The starting design is a 124-residue nanobody set against a DUF4240 domain-containing protein, possibly just one domain of it. All structures and changes in binding described here are computed, not measured. Numbering runs sequentially along each chain and follows no antibody scheme.

Target: MWQLVEEAAAGAAGVEEQAKRLTELLTARTPEEVVEFARLFDEQLARANRWDLWAAAYVALGGCSDDGFDYFRSWLISLGRKAFEVALADPDALAGLGYDDEDFGDGEWLLHAAGHAYEQLTGQALPPTQTRPADTSGEPFDEDDWDGLVEQFPRLAARFDLS

Starting binder: DVQLVESGGGLVQPGGSLRLSCAYSGSGLYFKSVDWYRQAPGKERELVAGIRFRIGGSADSTNYADSVKGRFTISRDSAKNTVYLQMNSLKPEDTAVYYCNAKVRRGSKLYDYWGQGTQVTVSS

Modelled complex:
Amino acid sequence: MWQLVEEAAAGAAGVEEQAKRLTELLTARTPEEVVEFARLFDEQLARANRWDLWAAAYVALGGCSDDGFDYFRSWLISLGRKAFEVALADPDALAGLGYDDEDFGDGEWLLHAAGHAYEQLTGQALPPTQTRPADTSGEPFDEDDWDGLVEQFPRLAARFDLS
Amino acid sequence: DVQLVESGGGLVQPGGSLRLSCAYSGSGLYFKSVDWYRQAPGKERELVAGIRFRIGGSADSTNYADSVKGRFTISRDSAKNTVYLQMNSLKPEDTAVYYCNAKVRRGSKLYDYWGQGTQVTVSS
């Protein structure tokens, strides 16, 4: 999974181009290999399904809906394995990573790459890898306490010029 | 940009019912709440009902003006990006233009956006 994500990232101008290249790489594989890629991708999305990561995304984006958090977690994967593990270890450490600020959390395109590849190979929709969403782990944050959230993520606040 | 479109207003008899709709849109924006306000001729605009959007499967929280409690119900269909105001047991004093208001976060600030309004008239 990570090898293909990182290969697609090499020389890509952003997540949209990376997603197109990933679709191309997956279309060169068997449908079974695409299903396995999608399963492993969903495992990483599940690992990142945490309230502390949602809080970091919420602060950096100025709010983050349920769909926005799906896109943010996909975007974390787009940065590659090393960056992904840094974010999971300390969400505020995202402020030190080498992405363009305008791309932050903008992972929707990548979320669909395996589905597009599978449909091109088979003419059918990619089978679901999970039948029920897992609950978000950790302690929910108070989305009304903006000042408290900004204080919790001082490095992200500094990078995105928050008050 | 943010768009708010009200519908469902009209003329109704006392004791009747209406359901107002507020369709909200704005790509990439975080909608924090949608409120219904009303303004009768010669009066100040007043809050009628509000719904505050919650993330992560938490139930949205709602609030009502005392004058409409038990008669009006605010609800949201997030799949349709629409907030409803179900108005039951309507009285002549409910006659007003009803406005949808959204609070949208842009960075550290909340901004208010307003719809154009829809007329509700309760008359025999």
């Amino acid at each position: 999974m990570w090898q293909l994500v990182e290969e697609a990232a090499a020389g890509a101008a952003g997540v949209e181009e990376q997603a197109k290249r990933l679709t191309e790489l997956l279309t060169a594989r068997t449908p079974e290999e695409v299903v396995e890629f999608a399963r492993l991708f969903d495992e990483q999305l599940a690992r990142a399904n945490r309230w502390d990561l949602w809080a970091a995304a919420y602060v950096a984006l100025g709010g983050c809906s349920d769909d926005g958090f799906d896109y943010f977690r996909s975007w974390l994967i787009s940065l590659g394995r090393k960056a992904f593990e840094v974010a999971l270890a300390d969400p505020d450490a995202l402020a030190g990573l080498g992405y363009d600020d305008e791309d932050f959390g903008d992972g929707e395109w990548l979320l669909h790459a395996a589905g597009h590849a599978y449909e091109q190979l088979t003419g059918q929709a990619l089978p679901p890898t999970q039948t029920r969403p897992a609950d978000t782990s950790g302690e929910p944050f108070d989305e009304d306490d903006w000042d408290g959230l900004v204080e919790q993520f001082p490095r992200l606040a500094a990078r995105f010029d928050l008050s | 940009d943010v768009q708010l479109v009200e519908s469902g207003g009209g003329l109704v008899q006392p004791g009747g019912s209406l359901r107002l709709s507020c369709a909200y849109s704005g790509s990439g924006l975080y909608f924090k709440s949608v409120d219904w306000y009303r303004q009768a001729p010669g009066k100040e605009r007043e809050l009628v009902a509000g719904i505050r959007f919650r993330i992560g499967g938490s139930a949205d929280s709602t609030n009502y003006a005392d004058s409409v409690k038990g008669r009006f119900t605010i609800s949201r269909d997030s799949a349709k990006n629409t907030v409803y105001l179900q108005m039951n047991s309507l009285k002549p004093e409910d006659t007003a233009v009803y406005y949808c208001n959204a609070k949208v976060r842009r960075g550290s600030k909340l901004y208010d956006y307003w719809g154009q309004g829809t007329q509700v008239t309760v008359s025999s």

In CDR1, Tyr30 rests against the target's Tyr58, Gly63 and Cys64. In CDR2, Ile55 nestles among the target's Trp51, Trp54, Phe141 and Glu143. The binder's Lys32, Arg52 and Arg54 form salt bridges to an acidic target loop carrying Glu143 and Asp144, while CDR3 reaches the target's Gly62 and Trp146. Each variant mutates the binder and is compared with the baseline, the best design so far.

G28R + S108P changes Gly28, which has no steady contact, and Ser108, which lies against the target's Trp146. Predicted affinity rises sharply, and this becomes the baseline. Arg28 forms a salt bridge with the target's Asp106, and Pro108 meets its Trp146 and Ser163. Charge pairing and a stiffer CDR3 may both contribute.

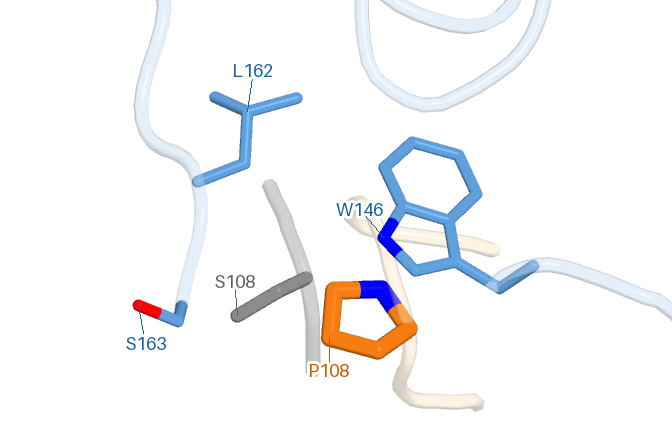
S108P beside the target's Trp146, Leu162 and Ser163, with the old side chain gray, the new one orange and target residues blue. Dashes in these pictures mark polar contacts in a single prediction; the description keeps to bonds found in a majority of the models.

I55Y + G107Y replaces Ile55 in its aromatic pocket and Gly107, which shares a backbone hydrogen bond with the target's Gly62. The predicted loss is large. Tyr107 keeps that bond and reaches the target's Trp146, but the pose shifts and Tyr55 loses the target's Trp51, Phe141 and Glu143. Tyrosine may be too bulky for the pocket.

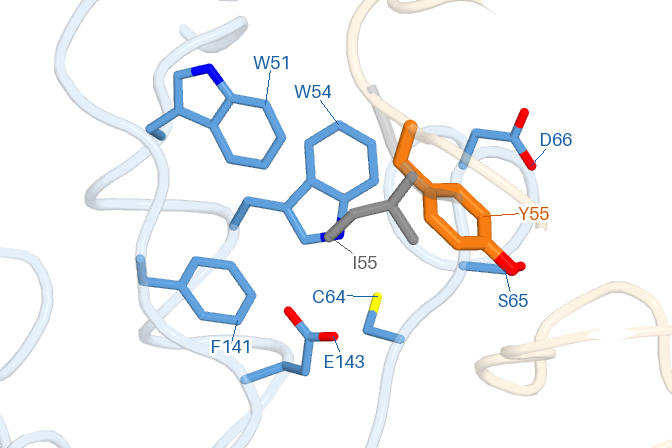
I55Y with the target's Trp51, Trp54, Ser65 and Asp66.

I55V + G107M alters the same pocket residue and backbone-bonded glycine. It is predicted to impair binding severely. No reliable pose emerges, so contacts cannot explain the result.

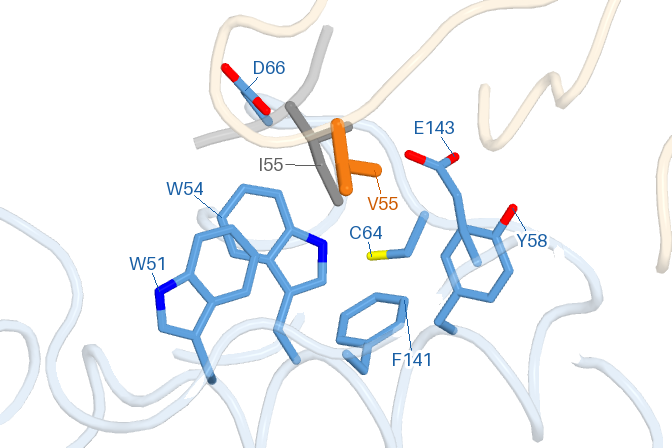
I55V with the target's Trp51, Trp54 and Phe141.

R28G + G56P removes the arginine paired with the target's Asp106 and replaces Gly56, whose backbone bonds to the target's Asp66. Predicted affinity falls steeply, and the binder's placement becomes uncertain. Proline, with its restricted backbone and no amide hydrogen, may distort CDR2, though losing the arginine could also matter.

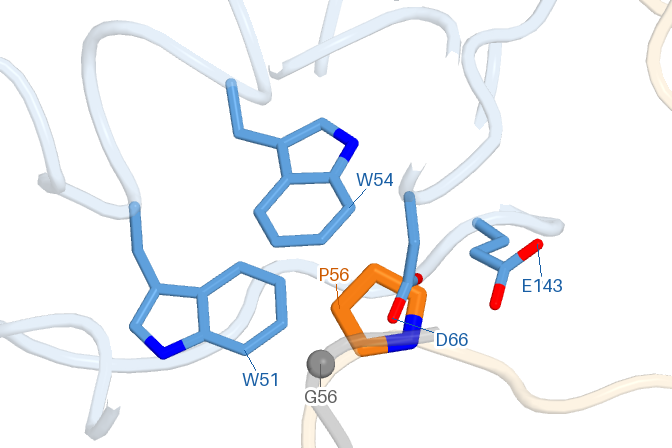
G56P laid onto the earlier design's pose, near the target's Trp51 and Asp66.

G56L changes only that glycine bonded to the target's Asp66. It is predicted to be strongly deleterious. Leu56 touches the target's Trp51, but the backbone bond disappears. With isoleucine next door, the loop may accommodate a side chain here poorly.

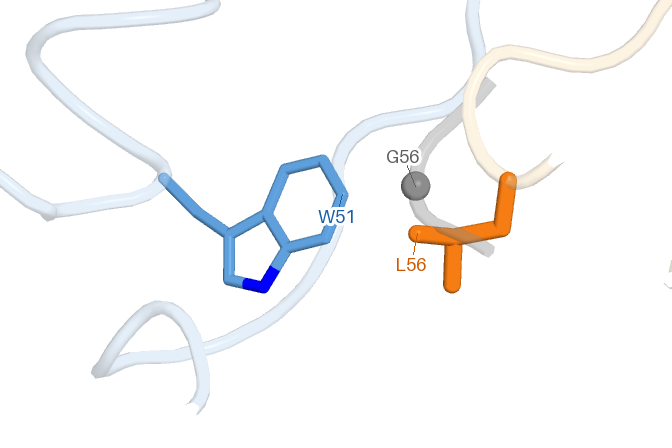
G56L near the target's Trp51, with the old binder laid onto the new pose.

K32Y replaces a lysine that forms a salt bridge with the target's Asp144. The result is a predicted gain, and Tyr32 joins the baseline. It both hydrogen-bonds to Asp144 and lies against it, while the binder's Arg52 gains a salt bridge to the target's Glu143. With arginines already serving this acidic loop, a polar ring may offer more than another charge.

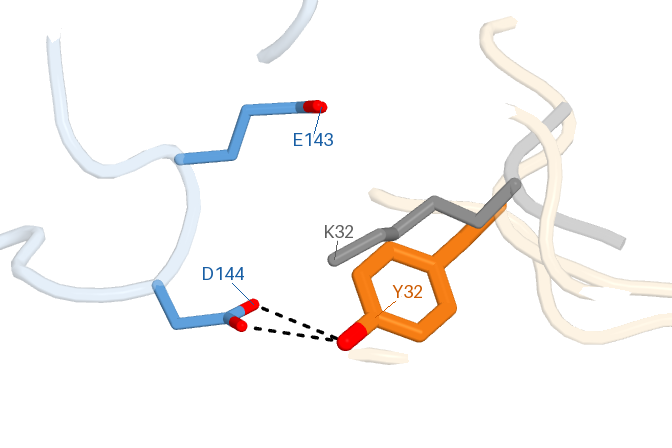
K32Y beside the target's Glu143 and Asp144.

Y32P exchanges that tyrosine, in contact with the target's Asp144, for proline. Predicted affinity falls. Pro32 makes no lasting contact and Arg52 loses its bridge to the target's Glu143, probably because proline can neither reach the acidic loop nor support its neighbors as tyrosine does.

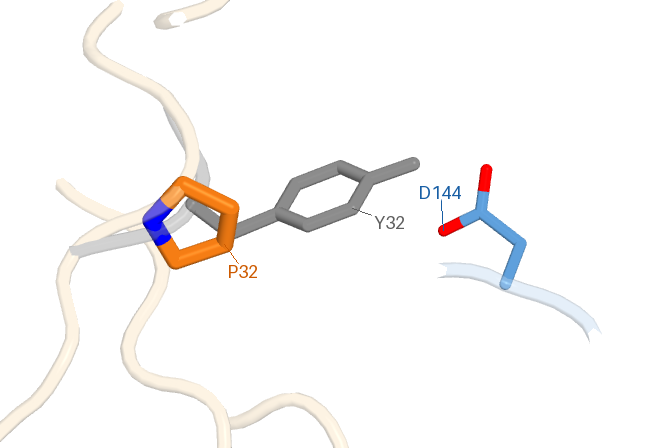
Y32P near the target's Asp144.

R28T + P108V changes Arg28, which engages the target's Asp106 and Phe104 backbone, and Pro108, now against the target's Trp146, Leu162 and Ser163. A large predicted loss follows. Thr28 touches the target's Tyr71 but cannot form the salt bridge, Val108 only grazes the surface, and Tyr32 loses the target's Asp144. Either mutation could be responsible.

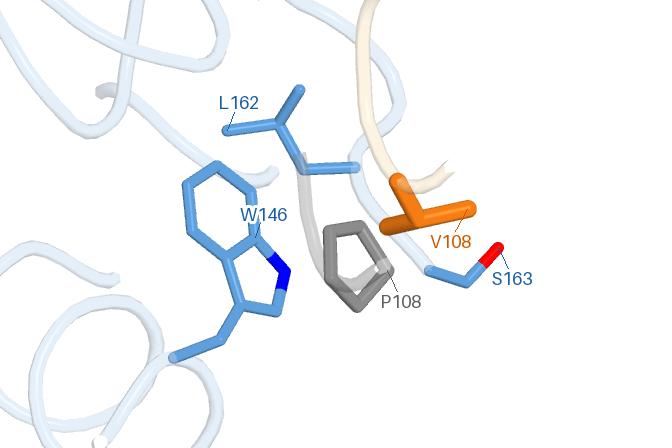
P108V with the target's Trp146, Leu162 and Ser163.

I55V shortens the side chain lodged among the target's Trp51, Trp54, Phe141 and Glu143. This is predicted to impair binding. Val55 gains a backbone bond to Glu143 but no longer reaches Phe141, suggesting that it underfills the pocket.

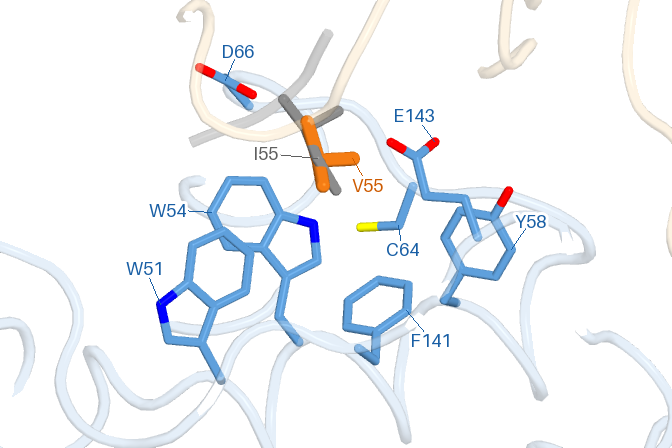
I55V among the target's Trp51, Trp54, Phe141 and Glu143.

R52K + R105P replaces Arg52, paired with the target's Glu143 and Asp144, and Arg105, which bonds to and leans on the target's Tyr58 and also pairs with Asp144. Predicted affinity drops sharply. Lys52 holds no steady contact, and Pro105 merely brushes the target's Gly62. Lysine keeps the charge, so arginine's reach may matter at 52, but the proline could equally explain the loss.

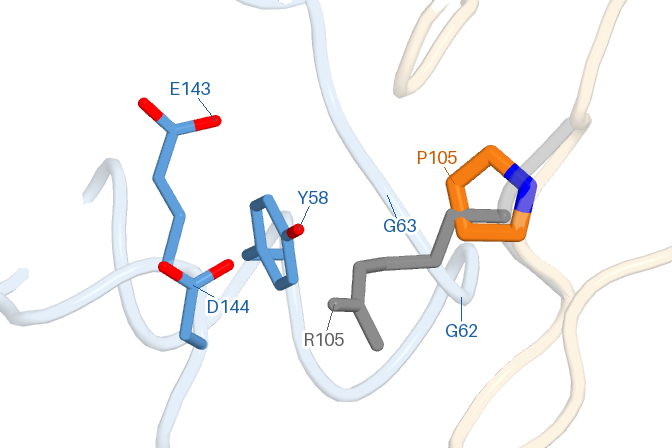
R105P with the target's Tyr58, Gly62 and Asp144.

Y30H + P108G changes Tyr30, which covers the target's Tyr58 and Gly63 to Ser65 and bonds to its Glu143, along with Pro108 beside the target's Trp146. The pair is predicted to be neutral, and the baseline stays. His30 covers the same surface and bonds to the target's Cys64 backbone instead, while Gly108 hardly touches Trp146. Unless the effects cancel, a smaller ring suffices at 30 and proline is dispensable at 108.

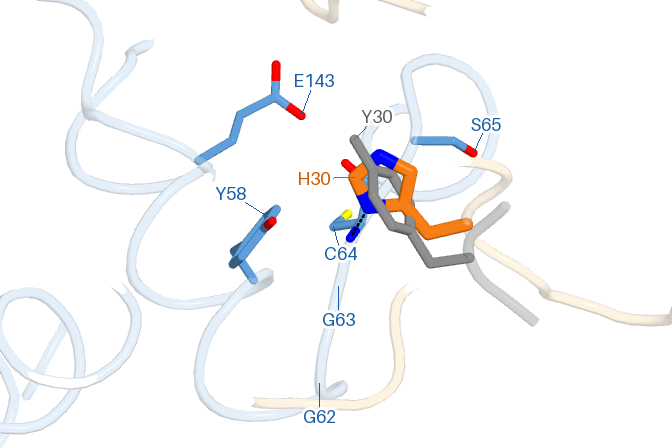
Y30H with the target's Tyr58, Cys64, Ser65 and Glu143.

R105K swaps the arginine engaging the target's Tyr58 and Asp144. Predicted affinity is essentially unchanged, and arginine is retained. Lys105 still lies along Tyr58 without the hydrogen bond or salt bridge, so a long side chain against this ring may be what counts.

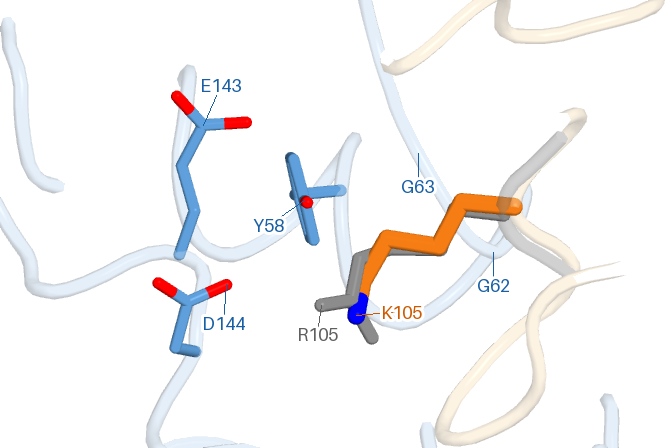
R105K with the target's Tyr58 and Asp144.

R28G + I55V removes the arginine at the target's Asp106 and trims the pocket isoleucine. The combination is predicted to be deleterious. Gly28 has no steady partner, and Val55 again misses the target's Phe141. Since I55V alone gives a predicted loss, the arginine's share is unclear.

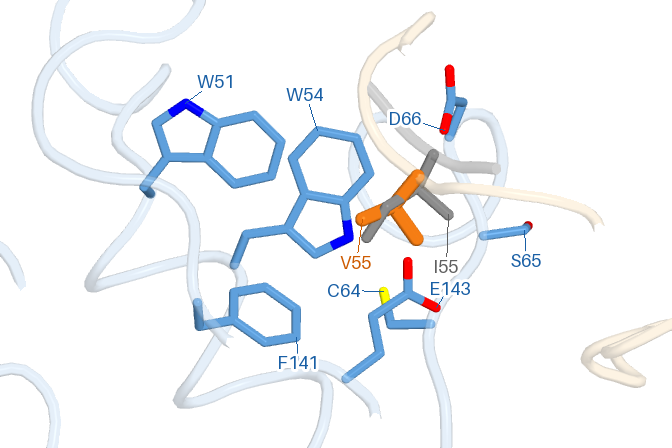
I55V with the target's Trp51, Trp54, Phe141 and Glu143.

G56P + R106L changes the glycine bonded to the target's Asp66 and Arg106, which only skims the target's Gly62 and Leu162. The predicted loss is large, and the binder has no dependable pose. Both variants containing Pro56 behave this way, which casts suspicion on it without isolating it.

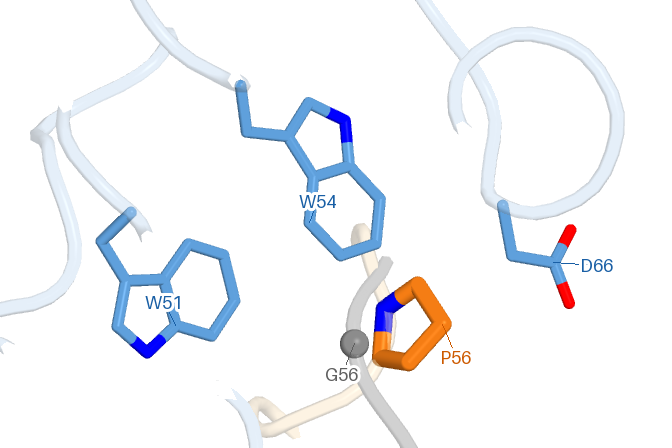
G56P near the target's Trp51, Trp54 and Asp66.

Y30N + I55Y replaces the ring over the target's Tyr58 and the isoleucine between its Trp51, Trp54 and Phe141. Predicted affinity falls steeply. Asn30 retains only the target's Gly63, and Tyr55 again loses Trp51 and Phe141. Too little side chain at 30 and too much at 55 are both plausible causes.

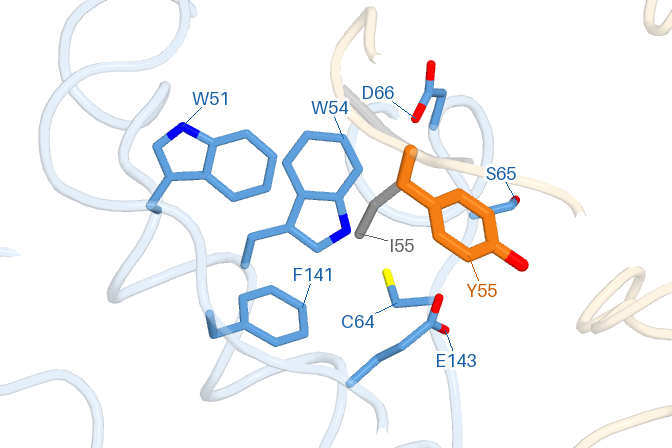
I55Y with the target's Trp51, Trp54, Ser65 and Phe141.

I55L + G56L changes the pocket isoleucine together with the neighboring glycine bonded to the target's Asp66. It is predicted to improve binding and becomes the baseline. Leu55 keeps the pocket contacts and adds the target's Ser65 and a backbone bond to its Glu143, while Leu56 meets its Trp51. In CDR1, Ser27 and Arg28 gain bonds to Ser65, and Ser27 also bonds to the target's Asp67, although Tyr32 loses its hydrogen bond. Because G56L alone brings a large predicted loss, leucine's different branching at 55 probably lets the loop accommodate Leu56.

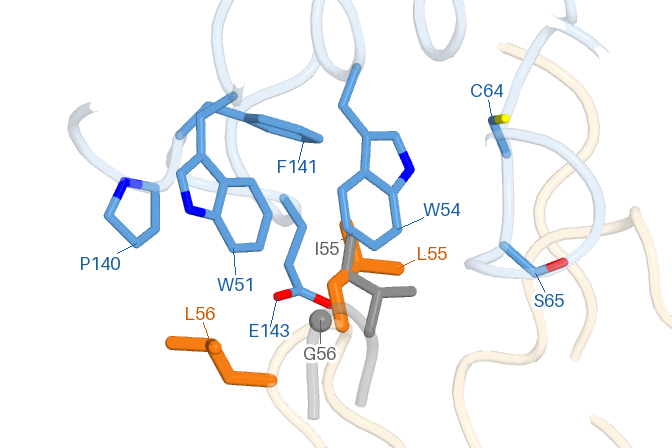
I55L + G56L with the target's Trp51, Trp54, Ser65, Phe141 and Glu143.

R28G + P108S reverts Arg28, now against the target's Tyr71 and paired with its Asp106 and Glu108, and Pro108, which rests on the target's Trp146. Predicted affinity falls. Gly28 keeps the backbone bonds to the target's Ser65 but loses the side-chain contacts, and Ser27 loses its hydrogen bonds. Ser108 still meets Trp146, so the arginine is the likelier cause, though it is not tested alone.

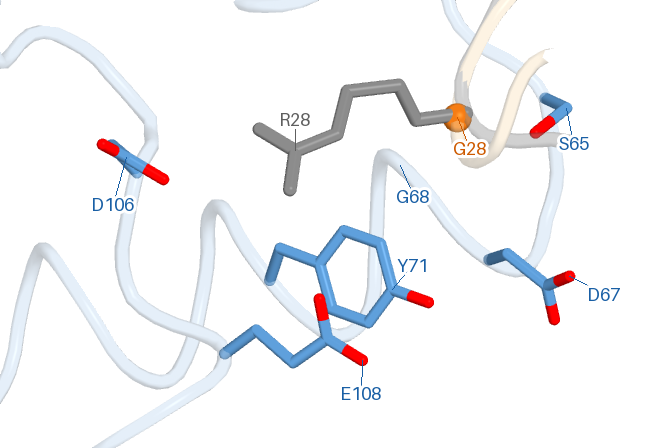
R28G with the target's Ser65, Tyr71, Asp106 and Glu108.

The best design carries G28R + K32Y + I55L + G56L + S108P. It has a confidently modelled interface and a large predicted gain over the start.

Final binder: DVQLVESGGGLVQPGGSLRLSCAYSGSRLYFYSVDWYRQAPGKERELVAGIRFRLLGSADSTNYADSVKGRFTISRDSAKNTVYLQMNSLKPEDTAVYYCNAKVRRGPKLYDYWGQGTQVTVSS

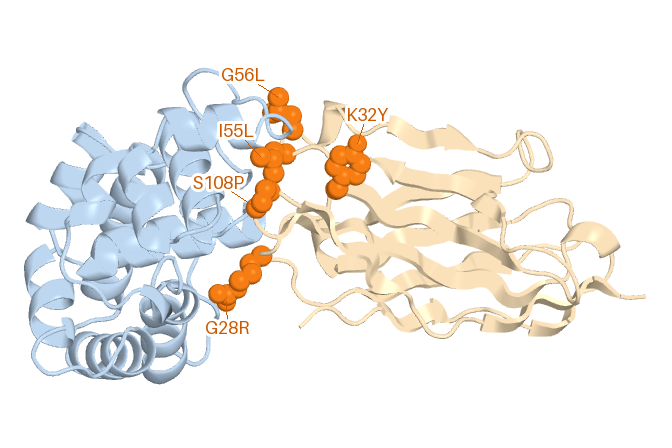
The whole final complex, with the target pale blue, the binder pale orange and side chains that differ from the start as orange spheres.

Against this target, the predictions favor a medium-sized aliphatic residue at binder position 55, filling the pocket of the target's Trp51, Trp54 and Phe141. Leucine at 56 is favored alongside Leu55, but not Ile55. The best design meets the target's acidic patches with arginines, at 28 for Asp106 and Glu108 and at 52 and 54 for Asp144. The target's Tyr58 appears to suit a ring at binder position 30 and a long basic side chain at 105. Tyrosine is preferred to lysine or proline at 32, although its direct contact does not persist in the final model. Pro108 suits the target's Trp146 but may not be essential.

The predictions disfavor valine at 55 and, on evidence from paired mutations only, tyrosine at 55, asparagine at 30, proline at 56 or 105, bulky residues at 107 and removal of Arg28 or Arg52. They also favor judging neighboring positions together, since a mutation predicted to be deleterious alone can belong to a beneficial pair.